Reshaping a minibinder against PhaP

The surface this binder covers is mostly helical, formed by a stretch near the target's N-terminus, a region farther along the chain and the adjoining loops. The target is the polyhydroxyalkanoic acid inclusion protein (PhaP_Bmeg) from Marinococcus, and the binder is a three-helix design of 65 residues.

Target sequence: MSEHLRRAEATFLEQYSDWLQMVQESMVQVTGFYREGFEENGDRLLDSTTRESSLFSSQTVTMSYLFGQEEEWKQDLEAFEQATEEVRSLIEAETMSSAEKMRYVASMYMPVLERWKLRVTALARK

Starting binder: PFEEYAREIKRLIEEVKSRPYNEKSEKIAAYLEMLLFEYEQGGVSDEELEENMREGIEELKRLLA

Modelled complex:
């Protein structure tokens, strides 16, 4: 594998790992907003943090090349993306209480996000 | 020449995505996409980055010919 490709991969993975860390930190703040009953603030932060990035979309050839060729990696990426789509549904879920939204983010989304972040971070360090 | 390289890279990526999977062309397309991303994030073009873009564009065109 050429040295230039290896450098480009390392740079991309570091940026992706940093972005996932920022998403995780934001989800802690989201749960804090929901816990305190600040539903609008929680919804706003959830929305702005989980908007799809054109750089880190599974539709890019880069994401397909890095994660789409091994079944285990592909399944983990798909699980993360599915979980992200599902947690975004909270933004329009006017029938859910703030406490219910907090529980969903903490119990259903954050474990999947953390698992994926740890896998990407470990890959970036190699 | 960056604007020209960027347009050509985006065009070639769409062509690769329209074709059946081929490991060689997918690899070069991903490489070019990562170079484009690096330039857009860093903002500073240098001769090495532009040369790598040009060489990758030429190689991908040969594979798709």
């Amino acid at each position: 594998m050429s040295e230039h490709l290896r450098r480009a991969e390392a740079t991309f993975l570091e940026q992706y790992s940093d972005w996932l860390q920022m998403v995780q930190e934001s989800m802690v703040q989201v749960t804090g907003f929901y816990r305190e009953g600040f539903e609008e603030n929680g919804d706003r932060l959830l929305d702005s943090t989980t908007r799809e990035s054109s750089l880190f979309s599974s539709q890019t050839v880069t994401m397909s090349y890095l994660f789409g060729q091994e079944e285990e990696w592909k399944q983990d990426l798909e699980a993360f993306e599915q979980a992200t789509e599902e947690v975004r549904s909270l933004i329009e879920a006017e029938t859910m209480s703030s406490a219910e939204k907090m529980r969903y983010v903490a119990s259903m989304y954050m474990p999947v996000l953390e698992r994926w972040k740890l896998r990407v971070t470990a890959l970036a360090r190699k | 020449p960056f604007e020209e390289y960027a347009r050509e890279i985006k065009r070639l990526i769409e062509e690769v995505k329209s074709r059946p999977y081929n490991e060689k062309s997918e690899k070069i397309a991903a490489y070019l996409e990562m170079l484009l991303f690096e330039y857009e994030q860093g903002g500073v073009s240098d001769e090495e980055l532009e040369e790598n873009m040009r060489e990758g564009i030429e190689e991908l065109k040969r594979l798709l010919a």

All structures and binding effects here are computed rather than measured, and they may be mistaken. Mutations are always in the binder, and each mutant is made from and compared with the current lead, initially the starting design.

Q: Could you tell me whether Y21T+E33Q+M34F improves predicted affinity?

A: No, predicted affinity drops sharply. In the current lead, Y21 hydrogen-bonds to target Q69, E33 hydrogen-bonds to target V61 and T62, and M34 nestles among target A8, E9, F12 and T62. The mutant cannot be placed reliably on the target, and no single mutation can be blamed.

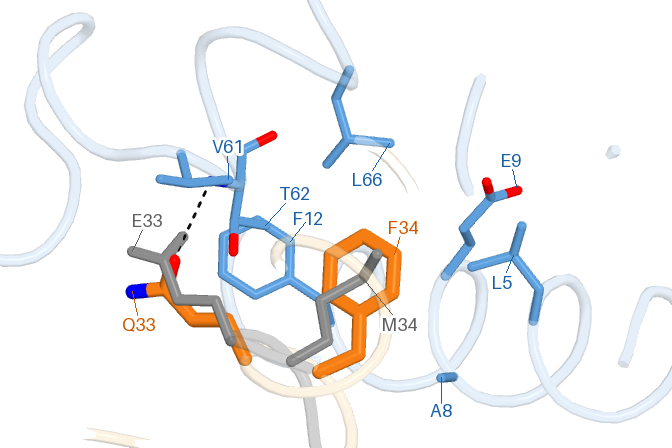
M34F and E33Q near target L5, A8, E9, F12, V61, T62 and L66, with old side chains gray, new ones orange and target residues blue. Each close-up shows one of several predicted models, with close polar atoms joined by dashes; some don't hold up in repeat predictions, and the text doesn't count them.

Q: I only have budget for mutants expected to improve binding. Does Y31I qualify?

A: It doesn't; predicted binding goes down. Y31, on the binder's second helix, lies against target H4, L5 and A8, whereas isoleucine reaches only L5. A short, branched side chain probably cannot span the patch that the ring covers.

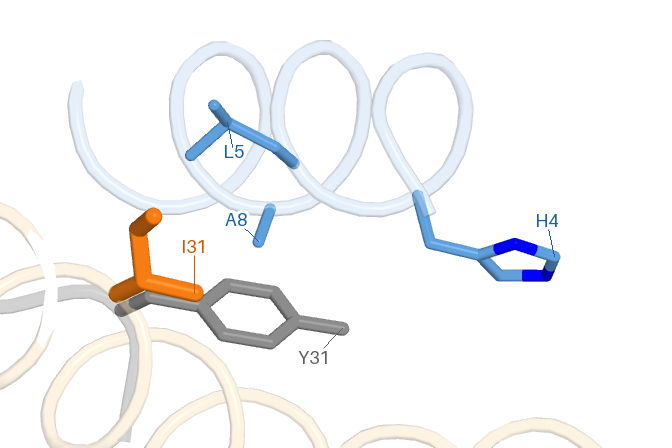
Y31I beside target H4, L5 and A8.

Q: Is modelled binding diminished in the E26R mutant?

A: No, it is about the same. Binder E26, on the second helix, only grazes target V61, and arginine finds no lasting partner. The charge reversal seems too peripheral to matter, and the current lead stays.

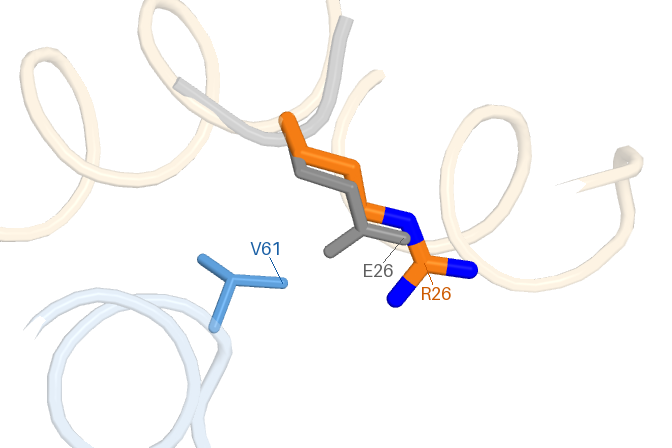
E26R with target V61.

Q: Where does A30D stand relative to the current lead in predicted binding?

A: Far behind. Binder A30, on the second helix, sits against target V61 and Y65 while its backbone hydrogen-bonds to target T62. Aspartate yields no dependable bound structure, plausibly because it pushes a charge into a snug, largely nonpolar spot.

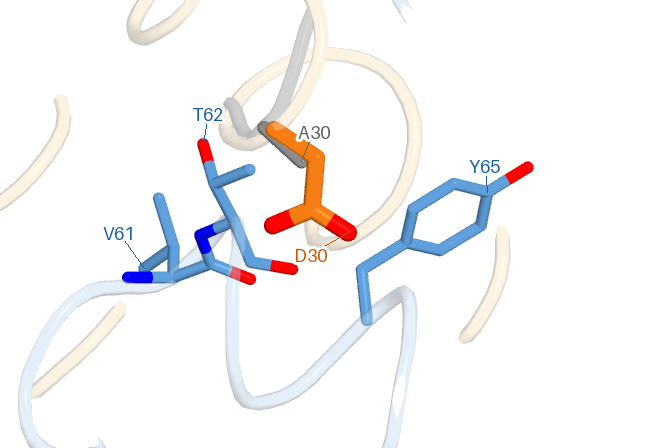
A30D laid onto the earlier design's pose, with target V61, T62 and Y65.

Q: What is the expected affinity change for Y21V?

A: None to speak of. Valine in this binder loop gives up the tyrosine's hydrogen bond and packing with target Q69 and makes no consistent contact of its own. That interaction therefore looks dispensable, though the mutation is not kept.

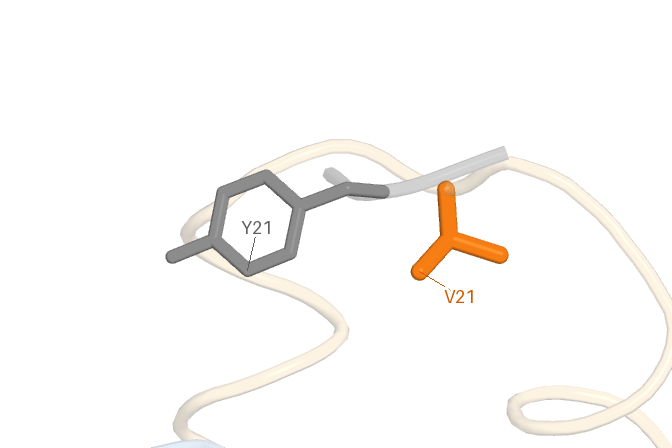
Y21V, with the old binder laid onto the new pose and no target residue near enough to draw.

Q: Could you tell me whether M34D improves computed affinity?

A: No, computed affinity falls steeply, and no trustworthy pose emerges. Binder M34 reaches from the second helix to target A8, E9 and F12 on one side and T62 on the other. Short, charged aspartate is presumably unable to replace that nonpolar bridge.

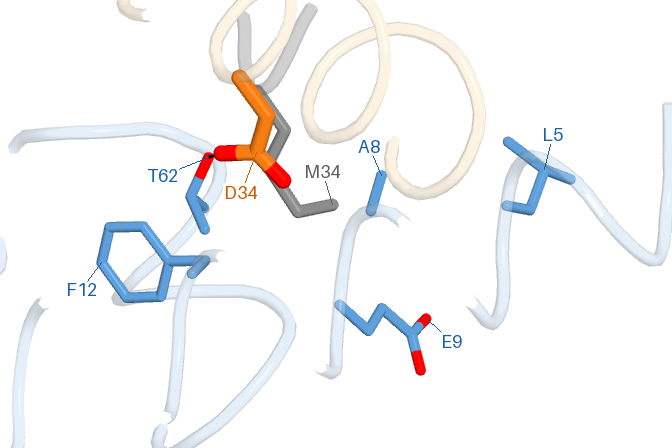
M34D among target L5, A8, E9, F12 and T62.

Q: My budget covers only predicted improvements. Does Y31I+Q41N+N52S qualify?

A: It doesn't; predicted binding goes down. Binder I31 meets target M1 and L5 but abandons H4 and A8. On the binder's second helix, N41 loses glutamine's faint contact with target Q15 and L55, and on the third, S52 merely brushes target H4 and R7 where asparagine rested against H4. Y31I is unfavorable alone and may account for the decline.

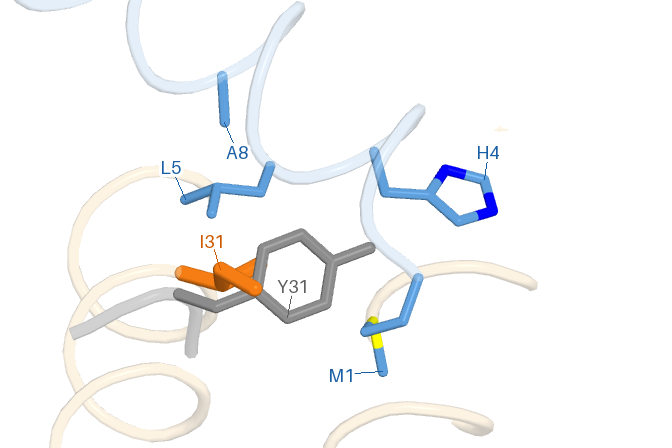
Y31I with target M1, H4, L5 and A8.

Q: Is predicted binding diminished in the M34Y mutant?

A: Yes, diminished. Tyrosine keeps target A8 and F12, adds T11 and hydrogen-bonds to Q15, but leaves E9 and T62. Elsewhere, binder I13 loses target V61, binder F37 loses target F12, and binder Y21 loses its bond to target Q69. The rigid ring appears to unsettle an interface that flexible methionine fits.

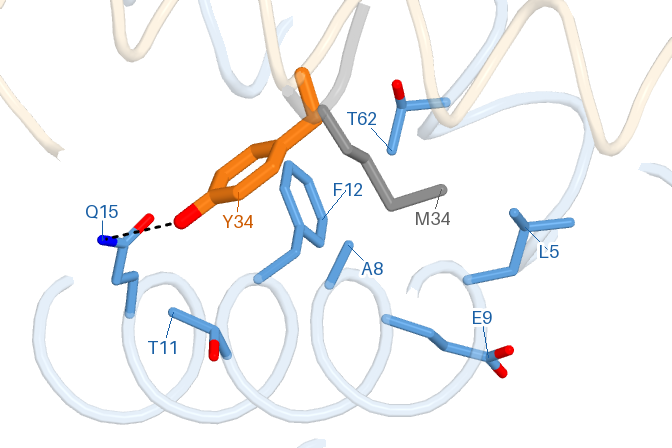
M34Y among target L5, A8, E9, T11, F12, Q15 and T62.

Q: Where does K17Q+E26R+A30P stand against the current lead in modelled binding?

A: Ahead, and it becomes the current lead. Q17, on the binder's first helix, preserves lysine's hydrogen bond to the target Q59 backbone and its contact with V61. Binder R26 skims target Y65 instead of V61. Binder P30 rests on target V61, T62 and Y65 but lacks alanine's backbone hydrogen bond. Binder Y21 also loses its bond to target Q69, and binder K27 leaves target L5 and Y65. These contacts do not explain the gain, and no one mutation can claim it.

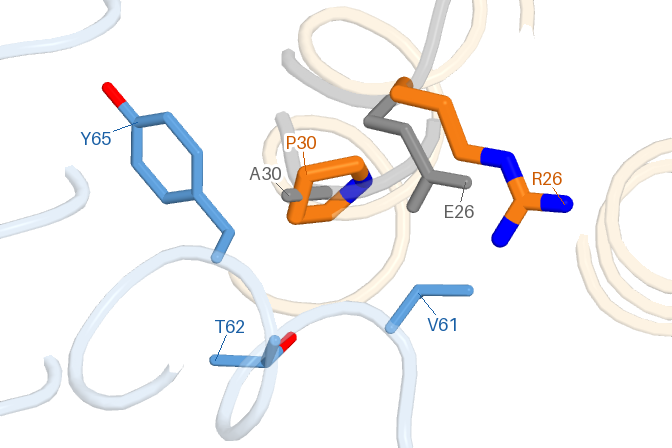
A30P and E26R with target V61, T62 and Y65.

Q: What is the expected affinity change for E33R+M34Y+E38Q?

A: A large decrease, with no credible bound arrangement. In the current lead, E33 hydrogen-bonds to target T62, M34 bridges the two target regions, and E38 touches target T11. Long, positive arginine is probably a poor substitute for a hydrogen-bond acceptor, but M34Y is already unfavorable alone and the effects cannot be separated.

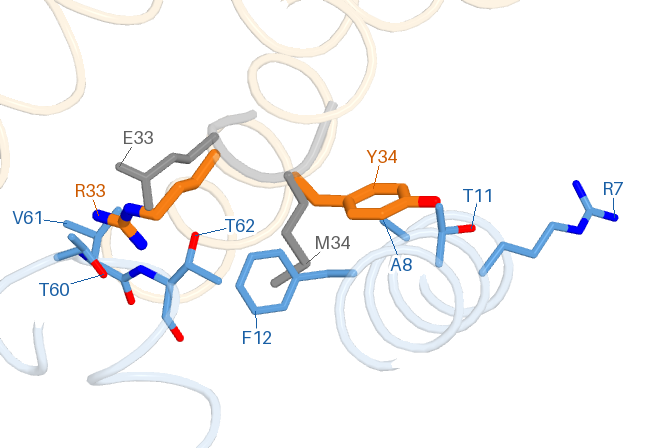
M34Y and E33R laid onto the earlier design's pose, with target R7, A8, T11, F12, T60, V61 and T62.

Q: Could you tell me whether I28V+P30A+Y31I improves predicted affinity?

A: No, predicted affinity drops greatly. Binder V28 loses isoleucine's contact with target M1, and binder I31 again trades target H4 and A8 for M1. Binder A30 regains its backbone bond to target T62, and binder K27 returns to target L5 and Y65, while binder M34 leaves Y65. Losing the ring at 31 is a likely contributor, though it is not isolated here.

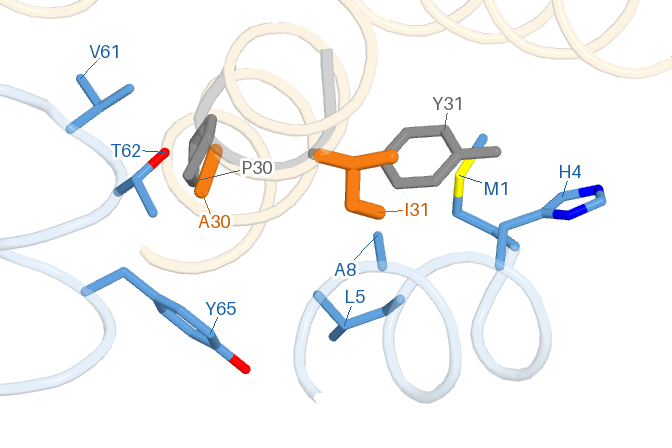
Y31I and P30A with target M1, H4, L5, A8, V61, T62 and Y65.

Q: I can only afford mutants predicted to bind better. Does E38Y qualify?

A: It doesn't; predicted binding goes far down. On the binder's second helix, tyrosine adds target A8 to glutamate's contact with T11. However, binder Y31 loses target H4 and A8, and binder M34 also loses A8. The new ring may displace these neighbors, at a cost that fresh contacts from binder L35, F37 and E48 do not repay.

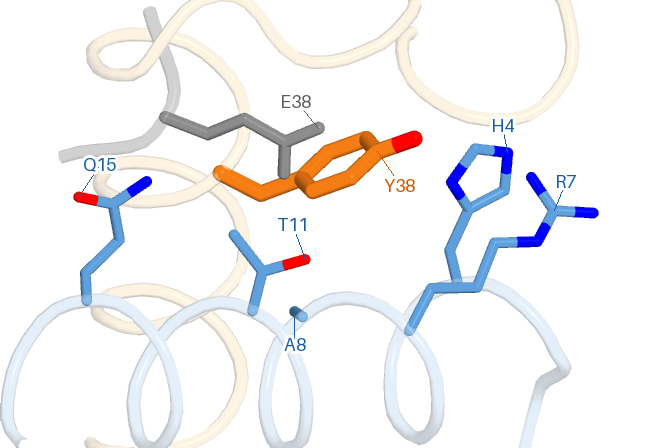
E38Y near target H4, R7, A8, T11 and Q15.

Q: Is computed binding diminished in the Q41Y mutant?

A: No, it is enhanced, and Q41Y joins the current lead. Binder Q41 hardly reaches target Q15, whereas tyrosine settles against target L55. Binder K27 also recovers target L5. An aromatic ring on a leucine plausibly extends the nonpolar interface at this end of the second helix.

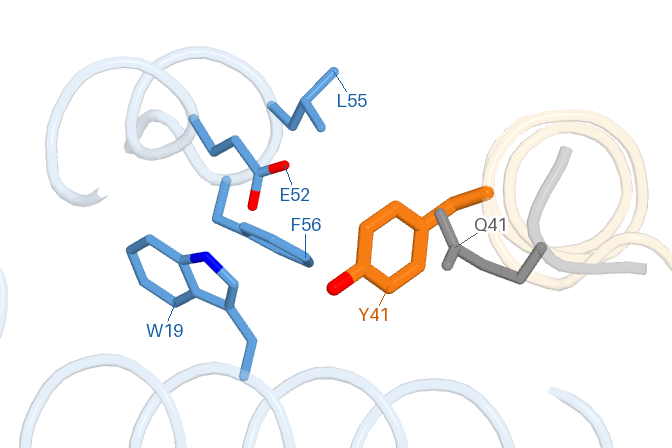
Q41Y, with the old binder laid onto the new pose, near target W19, E52, L55 and F56.

Q: Where does P30A stand relative to the current lead in predicted binding?

A: Ahead, so alanine is carried forward. It keeps proline's contacts with target V61 and Y65 and restores the backbone hydrogen bond to target T62. Binder K27 gains target Y65, binder A29 gains target V61, and binder F37 gains target Q15. Alanine suits a helix better and may seat this one more closely, suggesting that proline was a passenger in the earlier gain.

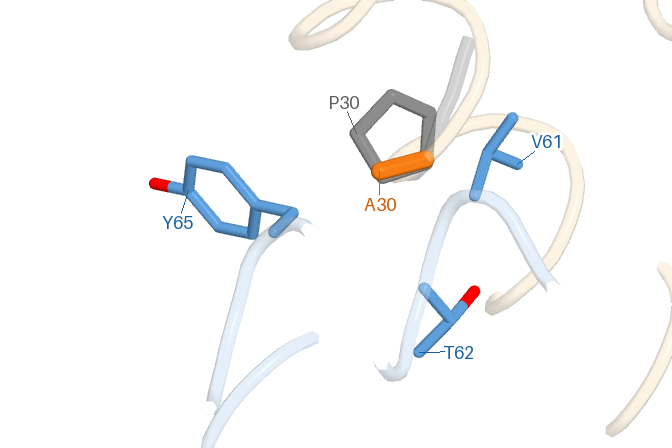
P30A with target V61, T62 and Y65.

Q: What is the expected affinity change for Q17T+Y31K+E38H?

A: A large decrease. Binder T17 loses the hydrogen bond to the target Q59 backbone and only grazes V61. Binder K31 holds target L5 but not H4 or A8, while binder H38 keeps target T11. The losses at 17 and 31 are the likelier causes, in unknown proportion.

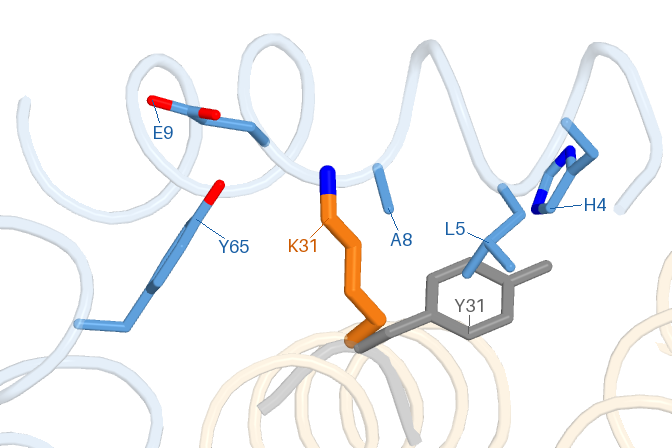
Y31K with target H4, L5, A8, E9 and Y65.

Q: Could you tell me whether E33S improves modelled affinity?

A: No, modelled affinity drops. Binder E33, on the second helix, hydrogen-bonds to the backbone of target V61 and T62 and to the T62 side chain. Serine keeps only the last of these, and binder A29 and A30 lose contacts in the same area. Glutamate's reach and carboxylate seem to anchor the helix to the target's backbone.

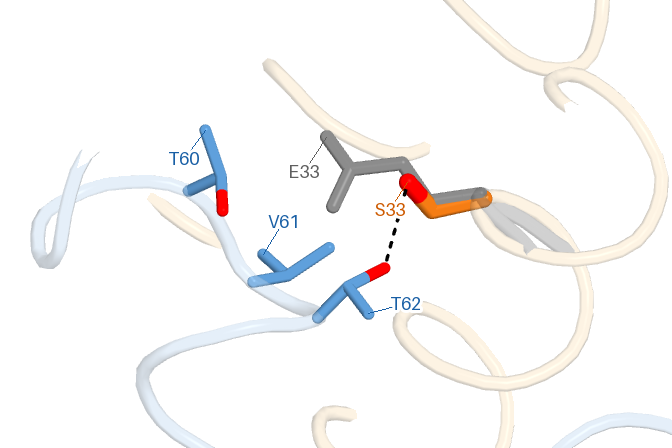
E33S with target T60, V61 and T62.

Q: My budget is reserved for expected gains in binding. Does E38F qualify?

A: It doesn't; predicted binding is flat, and glutamate stays. Phenylalanine keeps target T11 and adds A8 and F12, and the backbone of binder G42 bonds to target Q15, but binder M34 loses target L66. Unlike with E38Y, binder Y31 keeps its contacts, which may explain the milder result. The lead has changed since then, so tyrosine's hydroxyl need not be the reason.

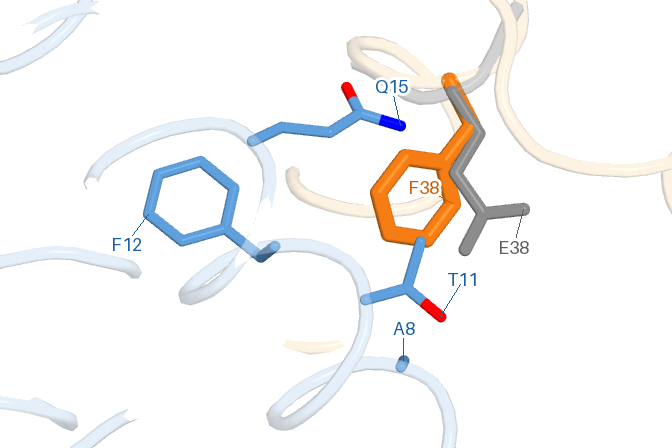
E38F with target A8, T11, F12 and Q15.

Q: Is predicted binding diminished in the Y21F+Y31I+E33A mutant?

A: Yes, greatly. Binder F21 sheds an already faint contact with target Q69, binder I31 retains only target L5, and binder A33 loses glutamate's hydrogen bonds to target V61 and T62. Binder Q17 also loses its bond to target Q59. Loosening the hold on both target regions at once probably explains the size of the drop.

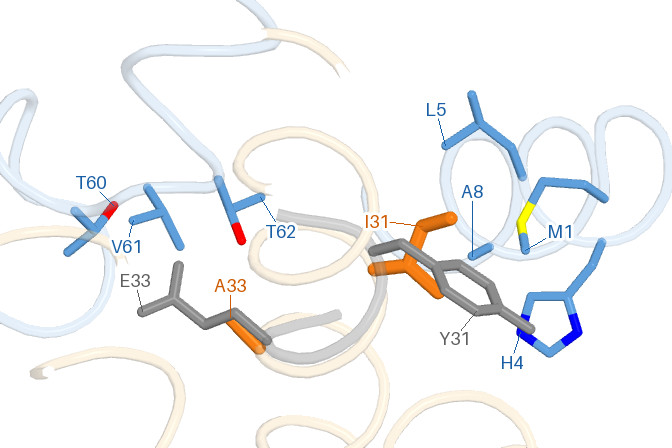
Y31I and E33A with target M1, H4, L5, A8, T60, V61 and T62.

The best design overall carries K17Q+E26R+Q41Y. It is predicted to bind far better than the start, and its interface is modelled with confidence.

Final binder: PFEEYAREIKRLIEEVQSRPYNEKSRKIAAYLEMLLFEYEYGGVSDEELEENMREGIEELKRLLA

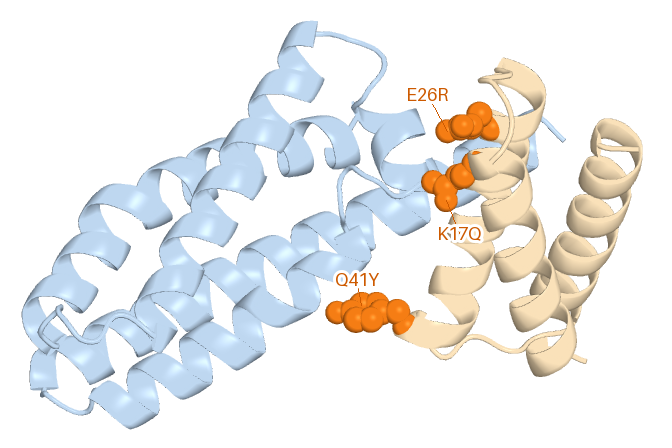
The whole final complex, with the target pale blue, the binder pale orange and the side chains changed by K17Q+E26R+Q41Y as orange spheres.

The predictions favor a binder whose second helix carries the interface. It should offer a small alanine at 30 against target V61 and Y65, a tyrosine at 31 across target H4, L5 and A8, a glutamate at 33 for the backbone of target V61 and T62, and a flexible, nonpolar methionine at 34 between the two target regions. Tyrosine at 41 extends the packing to target L55. In support, binder F37 meets target F12, Q15 and F56, and binder Q17 reaches the target Q59 backbone, although neither position is tested alone.

The predictions disfavor aspartate at binder position 30 or 34, proline in place of alanine at 30, isoleucine at 31, a shortened side chain at 33 and tyrosine at 34. Binder positions 21 and 26 tolerate the single mutations tried. An aromatic ring at 38 is neutral at best, so added contacts are worth seeking only where they leave the existing ones intact.